The target surface covered by the binder ran from a helix bearing phenylalanine and leucine side chains across to strands bearing histidine, tyrosine and another phenylalanine, with several arginines among these greasy and aromatic groups. It belonged to a DUF192 domain-containing protein from Castellaniella, and an 82-residue minibinder met it with its second and third helices. All structures here were computed, so each effect on binding is a prediction rather than a measurement.

Target sequence: MRLYCARSFAARLLGLRLWPDWGVRPRGLLLPECRAVHTLGLAQSVDLVFLDAAGRIVAARRQAGPGGYVFCRRARAVVELPAGYCARPDWRAQVEAAGRARKIVV

Starting binder sequence: SEVERLVREVRRAIEELKEHLRANAARMSDDQLAMVRFIIGHSSSLLANAERELRRGEISPANGARGLRMLIALLRFVRANN

Structure prediction before any mutation:
Amino acid sequence: MRLYCARSFAARLLGLRLWPDWGVRPRGLLLPECRAVHTLGLAQSVDLVFLDAAGRIVAARRQAGPGGYVFCRRARAVVELPAGYCARPDWRAQVEAAGRARKIVV
Amino acid sequence: SEVERLVREVRRAIEELKEHLRANAARMSDDQLAMVRFIIGHSSSLLANAERELRRGEISPANGARGLRMLIALLRFVRANN
Repeated sequence: MRLYCARSFAARLLGLRLWPDWGVRPRGLLLPECRAVHTLGLAQSVDLVFLDAAGRIVAARRQAGPGGYVFCRRARAVVELPAGYCARPDWRAQVEAAGRARKIVV
Repeated sequence: SEVERLVREVRRAIEELKEHLRANAARMSDDQLAMVRFIIGHSSSLLANAERELRRGEISPANGARGLRMLIALLRFVRANN
């Protein structure tokens, strides 16, 4: 799965909804300088991973549903993933490695 | 234009959330205070990004409006629930 970096206003506000096929094609989105993710108007669940300044996972929320927000005080970045990604073997190592890799900016 | 109207609405929603914070801080938990303060600062930064991108033509007016509407909804949701 490819992880993108959200720098634009649209990417940071829309999250995975930036892509019309986000529920079909597996993509992840890193939101730098972020501690909260809103799920308002979200038609499908997402998995959320919260990272500290060193890129280490400090929290995860599986199957985050519509109509709210998730805040993590310790977070300095958030990764939005397709629902179910955080149930896969080795997902934590894959997320941390992808967070360190160079990413396409959106 | 619709985009200019939406920018003004975001500014108003940020100010309303700031006023809500001032009026209600004494009853809020530490976690609520941290979250509301984060949302105010983050939303202000996001609005500045939106304005810059619109001026530079880096985002279509349609996508700008869509994002601005979501930002307004978020600000109002946070105010209503804290």

The first variant combined E53→R and F77→Q. In binder helix 2, E53 had rested against target S8 and F9 and hydrogen-bonded to the F9 backbone, while F77 in helix 3 had covered target L40, G68 and Y69. The predicted effect was strongly negative. The variant could not be placed reliably on the target, and the cost could not be divided between removing a hydrogen-bond acceptor and removing an aromatic ring.

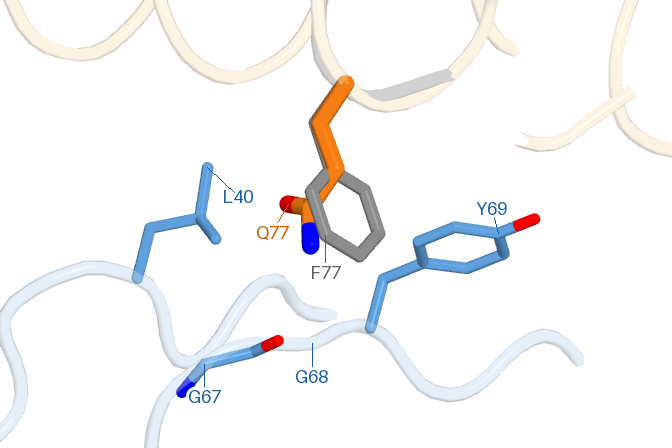
F77→Q near target L40, G67, G68 and Y69, with the variant laid onto the earlier design's pose, the old side chain gray, the new one orange and target residues blue. Each close-up shows one of several predicted models, with close polar atoms joined by dashes; the discussion ignores those that don't recur across predictions.

The substitution A34→V enlarged a helix 2 alanine that lay against target F71. Computed binding hardly moved, and the starting design was retained. Valine touched target R73 instead, while binder D30 lost its backbone hydrogen bond to that arginine and binder F38 lost contact with target A36. Gains and losses may have cancelled.

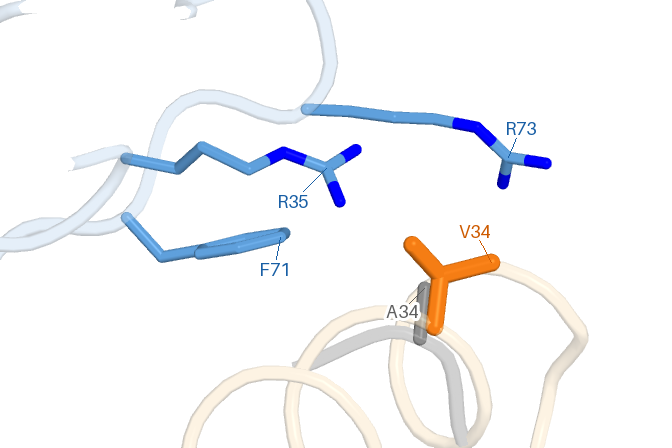
A34→V beside target R35, F71 and R73.

E53→K changed only the glutamate that met target S8 and F9. This variant was expected to be a much weaker binder, and its position on the target was uncertain. A carboxylate can accept a hydrogen bond from a backbone NH, whereas lysine cannot, which probably removed an anchor.

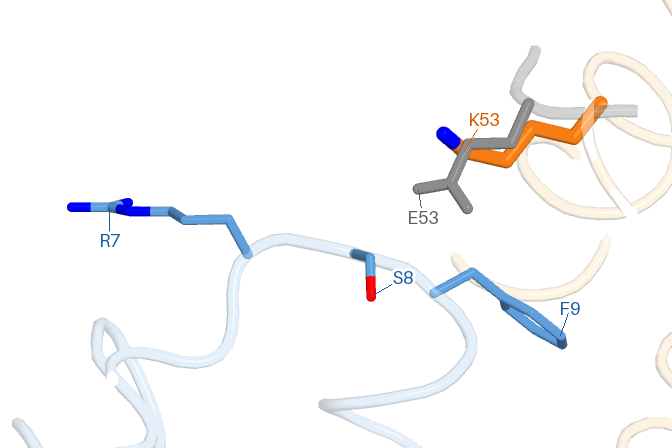
E53→K beside target R7, S8 and F9.

In helix 3, A73→W replaced an alanine that only grazed target L40. The predicted effect was neutral, and the substitution was set aside. Tryptophan lay against target L40 and G41, but the added surface was perhaps offset elsewhere: binder M70 left target L14, and the hydrogen bond from binder D30 to target R73 disappeared.

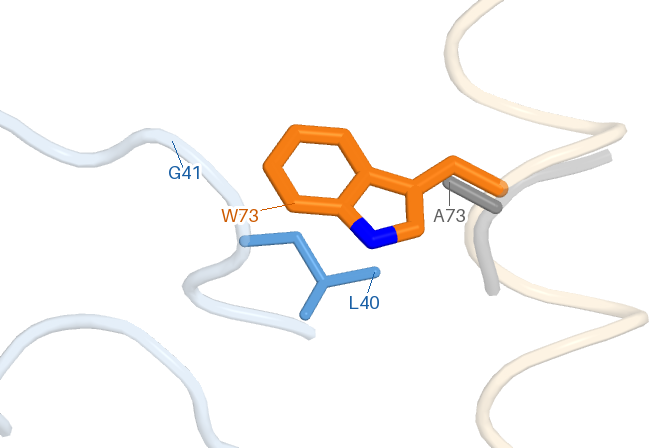
A73→W beside target L40 and G41.

N49→D altered a helix 2 asparagine in marginal contact with target R7 and F9. Computed binding went up sharply, making this the best design so far. Aspartate packed against target F9 and formed a salt bridge with target R12, which also gained a hydrogen bond from binder S45. Adding a complementary charge with almost no change in size probably explained the gain, despite lost contacts between binder D30 and target R73 and between binder E53 and target F9, where the backbone hydrogen bond survived.

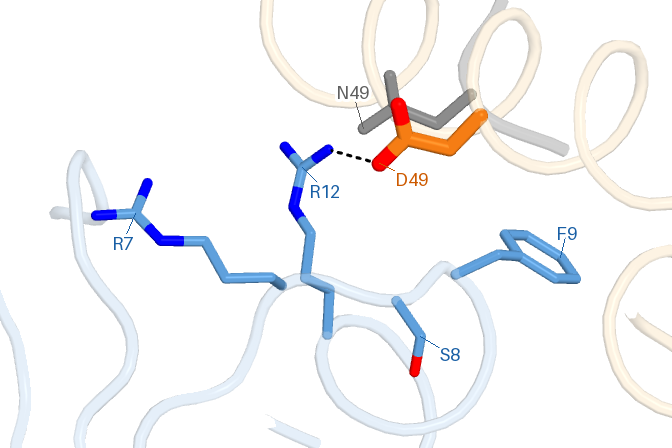
N49→D among target R7, S8, F9 and R12.

With D49 carried forward, E53→V replaced the glutamate that still touched target S8 and bonded to the F9 backbone. The modelled interface deteriorated severely, leaving no dependable bound arrangement. Because valine is uncharged, the damage seemed to come from losing the glutamate, even without a positive charge in its place.

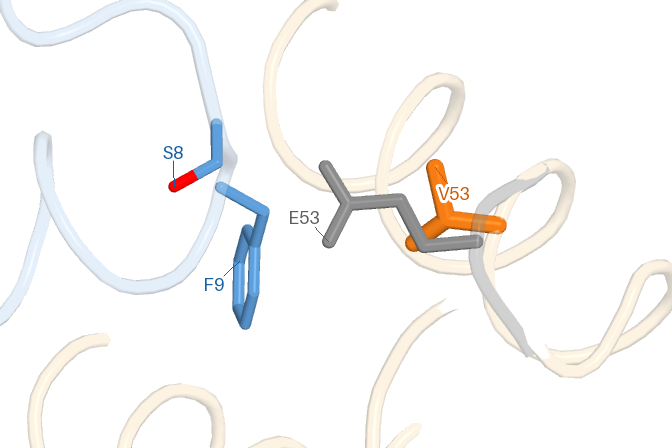
E53→V beside target S8 and F9.

M70→F and L71→F were made together in helix 3, where the methionine had touched target L13, L14 and H38 and the leucine had touched L13. Computed binding stayed level, and neither was kept. Binder F70 retained the same partners and binder F71 added target F9, suggesting that this patch accepted rings but was already adequately covered.

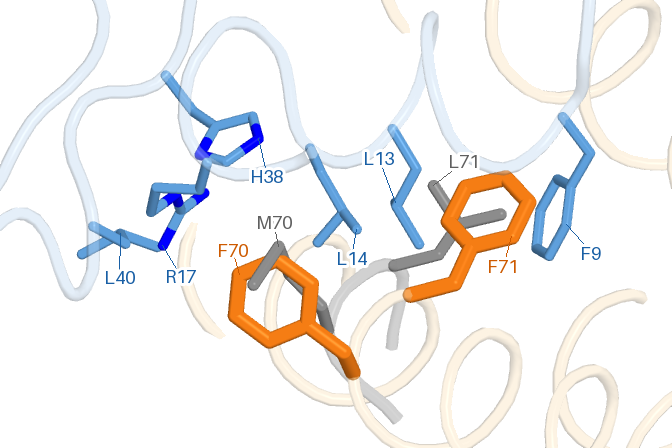
M70→F and L71→F near target F9, L13, L14 and H38.

L74→V shortened a helix 3 side chain that sat against target H38, L40 and Y69. The modelled interface was about as good as before, so leucine stayed. Valine reached H38 and L40 but not Y69, a contact that apparently contributed little from this position.

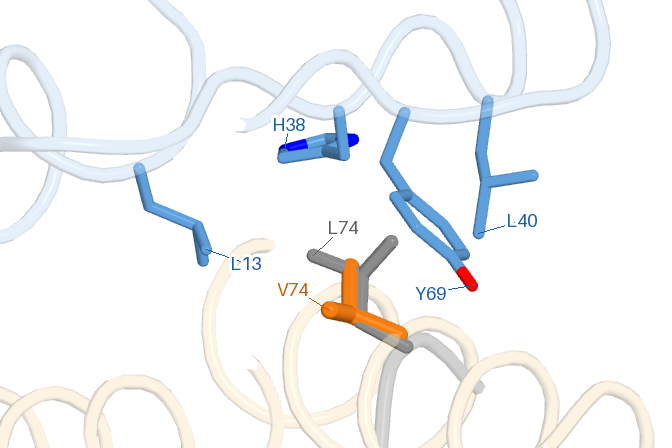
L74→V among target L13, H38, L40 and Y69.

E53→Y put an aromatic residue where glutamate had met target S8 and the F9 backbone. Computed binding went down steeply, and no trustworthy placement emerged. Tyrosine can form hydrogen bonds, but its bulky ring and neutral hydroxyl presumably could not stand in for the carboxylate.

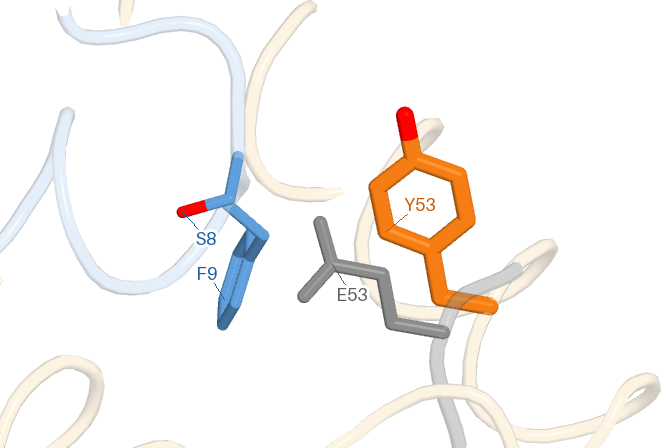
E53→Y beside target S8 and F9.

Another variant paired F38→D with A50→S in helix 2. The phenylalanine had spanned target C34, R35, A36 and F71, and the alanine had touched target F9. The predicted effect was large and negative. Aspartate formed a salt bridge with R35 and still touched F71 but gave up C34 and A36, while serine stayed against F9. Binder S45 also lost its hydrogen bond to target R12. The new charge pair probably could not repay the loss of nonpolar packing, although neither substitution was tested alone.

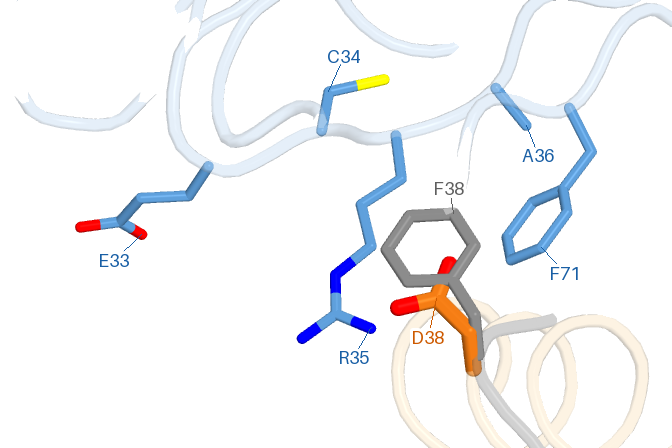
F38→D near target C34, R35, A36 and F71.

In helix 3, G67→Y was combined with L74→V. The glycine had scarcely reached target F9 and L13, and the leucine had contacted target H38, L40 and Y69. The modelled interface improved, and both substitutions entered the best design so far. Tyrosine spread over F9, A10, L13 and L14 on the target helix, while valine here kept the leucine's partners. Since L74→V alone had made little difference, the likely source of the gain was tyrosine filling space that glycine had left empty.

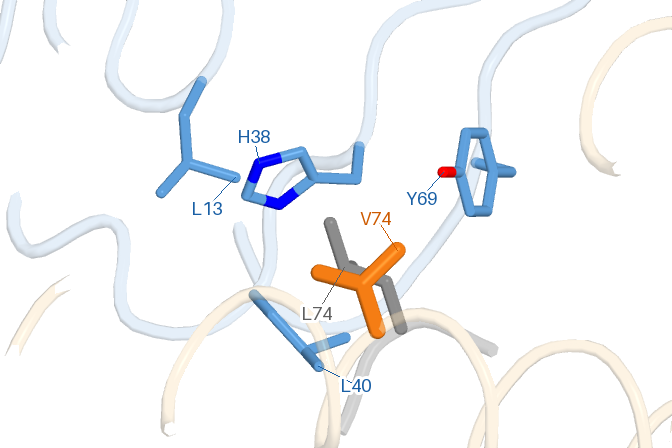
L74→V in the paired variant, with target L13, H38, L40 and Y69.

F38→W enlarged the helix 2 ring that, in this design, lay on target C34, R35 and A36. The variant was expected to bind about equally well and was not adopted. Tryptophan held those contacts and added target F71, so the site appeared to accept either aromatic residue without rewarding the larger one.

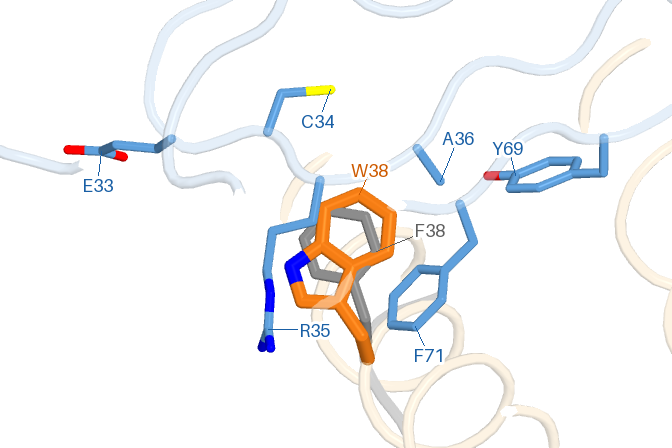
F38→W near target C34, R35, A36 and F71.

H42→E exchanged a helix 2 histidine that rested on target C34. Computed binding fell a long way. Glutamate left C34 and formed a salt bridge with target R12. That arginine already had a partner in binder D49, so another acid may have crowded negative charge around it while sacrificing useful packing.

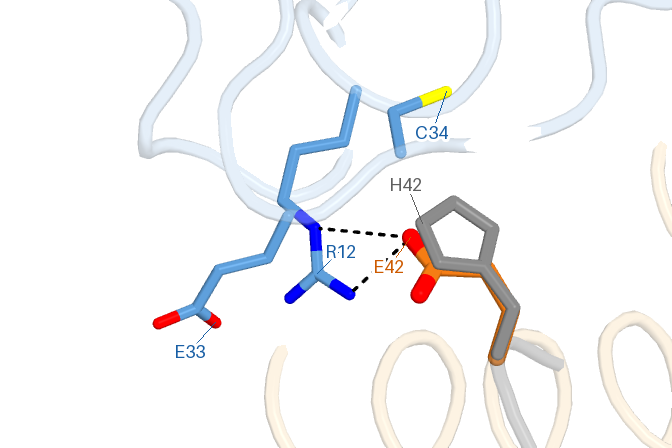
H42→E beside target R12, E33 and C34.

L68→M changed a helix 3 leucine in contact with target F9. The modelled interface deteriorated markedly. Methionine still touched F9, but binder D49 no longer did, and binder V74 and V78 both lost target Y69. The branched leucine may have seated the helices in a way that the more flexible methionine could not.

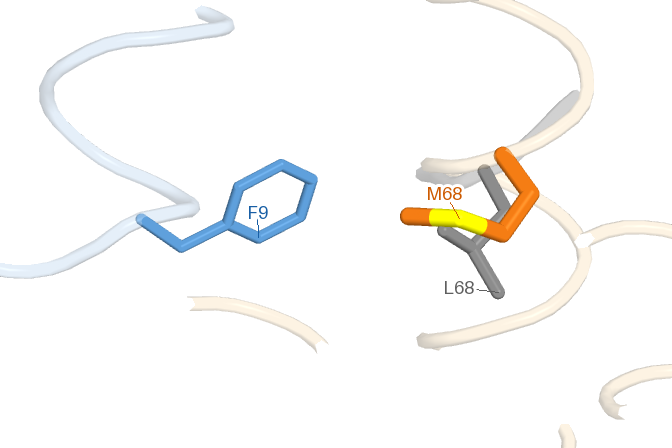
L68→M beside target F9.

I39→A trimmed a helix 2 isoleucine that leaned on target Y69. The predicted effect was positive, and this variant became the best design so far. Alanine made only glancing contact with Y69, while binder F38 regained target F71. Less bulk may have let the neighbouring ring settle, although the contacts alone did not establish the cause.

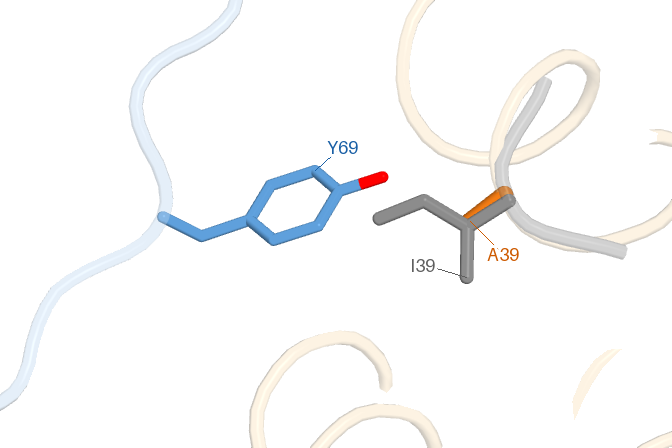
I39→A beside target Y69.

L46→F replaced a helix 2 leucine lying against target F9 and R12. The result was expected to be a far weaker binder. Phenylalanine kept both partners and added target L13, but binder S45 lost its hydrogen bond to R12, and binder D49 and E53 lost their packing against target F9 and S8, respectively. The ring probably disturbed the fit of these polar neighbours.

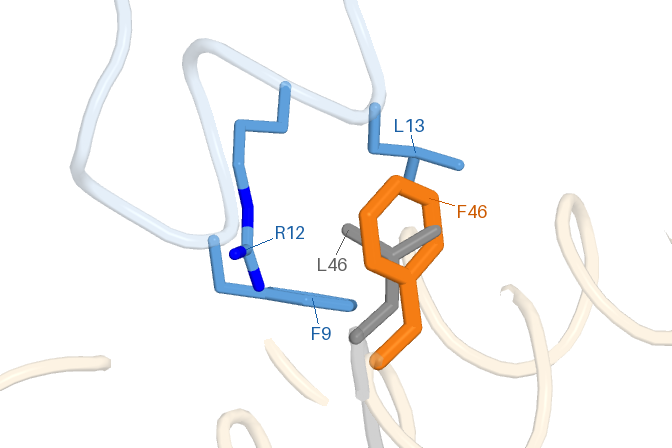
L46→F among target F9, R12 and L13.

The best design overall carried I39→A, N49→D, G67→Y and L74→V, and was expected to be a much stronger binder than the starting design.

Final binder sequence: SEVERLVREVRRAIEELKEHLRANAARMSDDQLAMVRFAIGHSSSLLADAERELRRGEISPANGARYLRMLIAVLRFVRANN

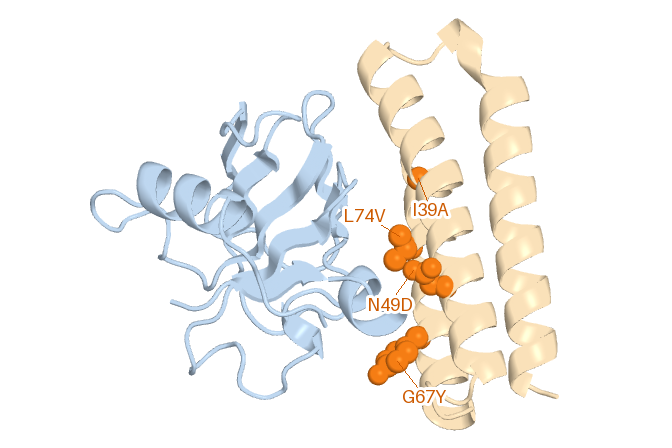
The whole final complex, with the target pale blue, the binder pale orange and side chains that differ from the start as orange spheres.

At the target helix, the predictions favored two precisely placed binder acids: E53 for the backbone of target F9, and D49, supported by S45, for target R12. Beside them they favored leucines at binder positions 46 and 68 and, most likely, a tyrosine at 67 to cover the helix's nonpolar face. Toward the target strands, the preferred binder had an aromatic residue at 38, histidine at 42 and a small alanine at 39. It also retained F77 against target L40 and Y69 and D31 paired with target R73, though neither was tested alone. Binder positions 34, 70, 71, 73 and 74 tolerated the other hydrophobic residues tried.

The predictions disfavored replacing binder E53, exchanging packed rings for acids even when a salt bridge resulted, adding bulk at position 46 and putting methionine at 68. A new contact seemed worthwhile chiefly when it left the neighbouring anchors in place.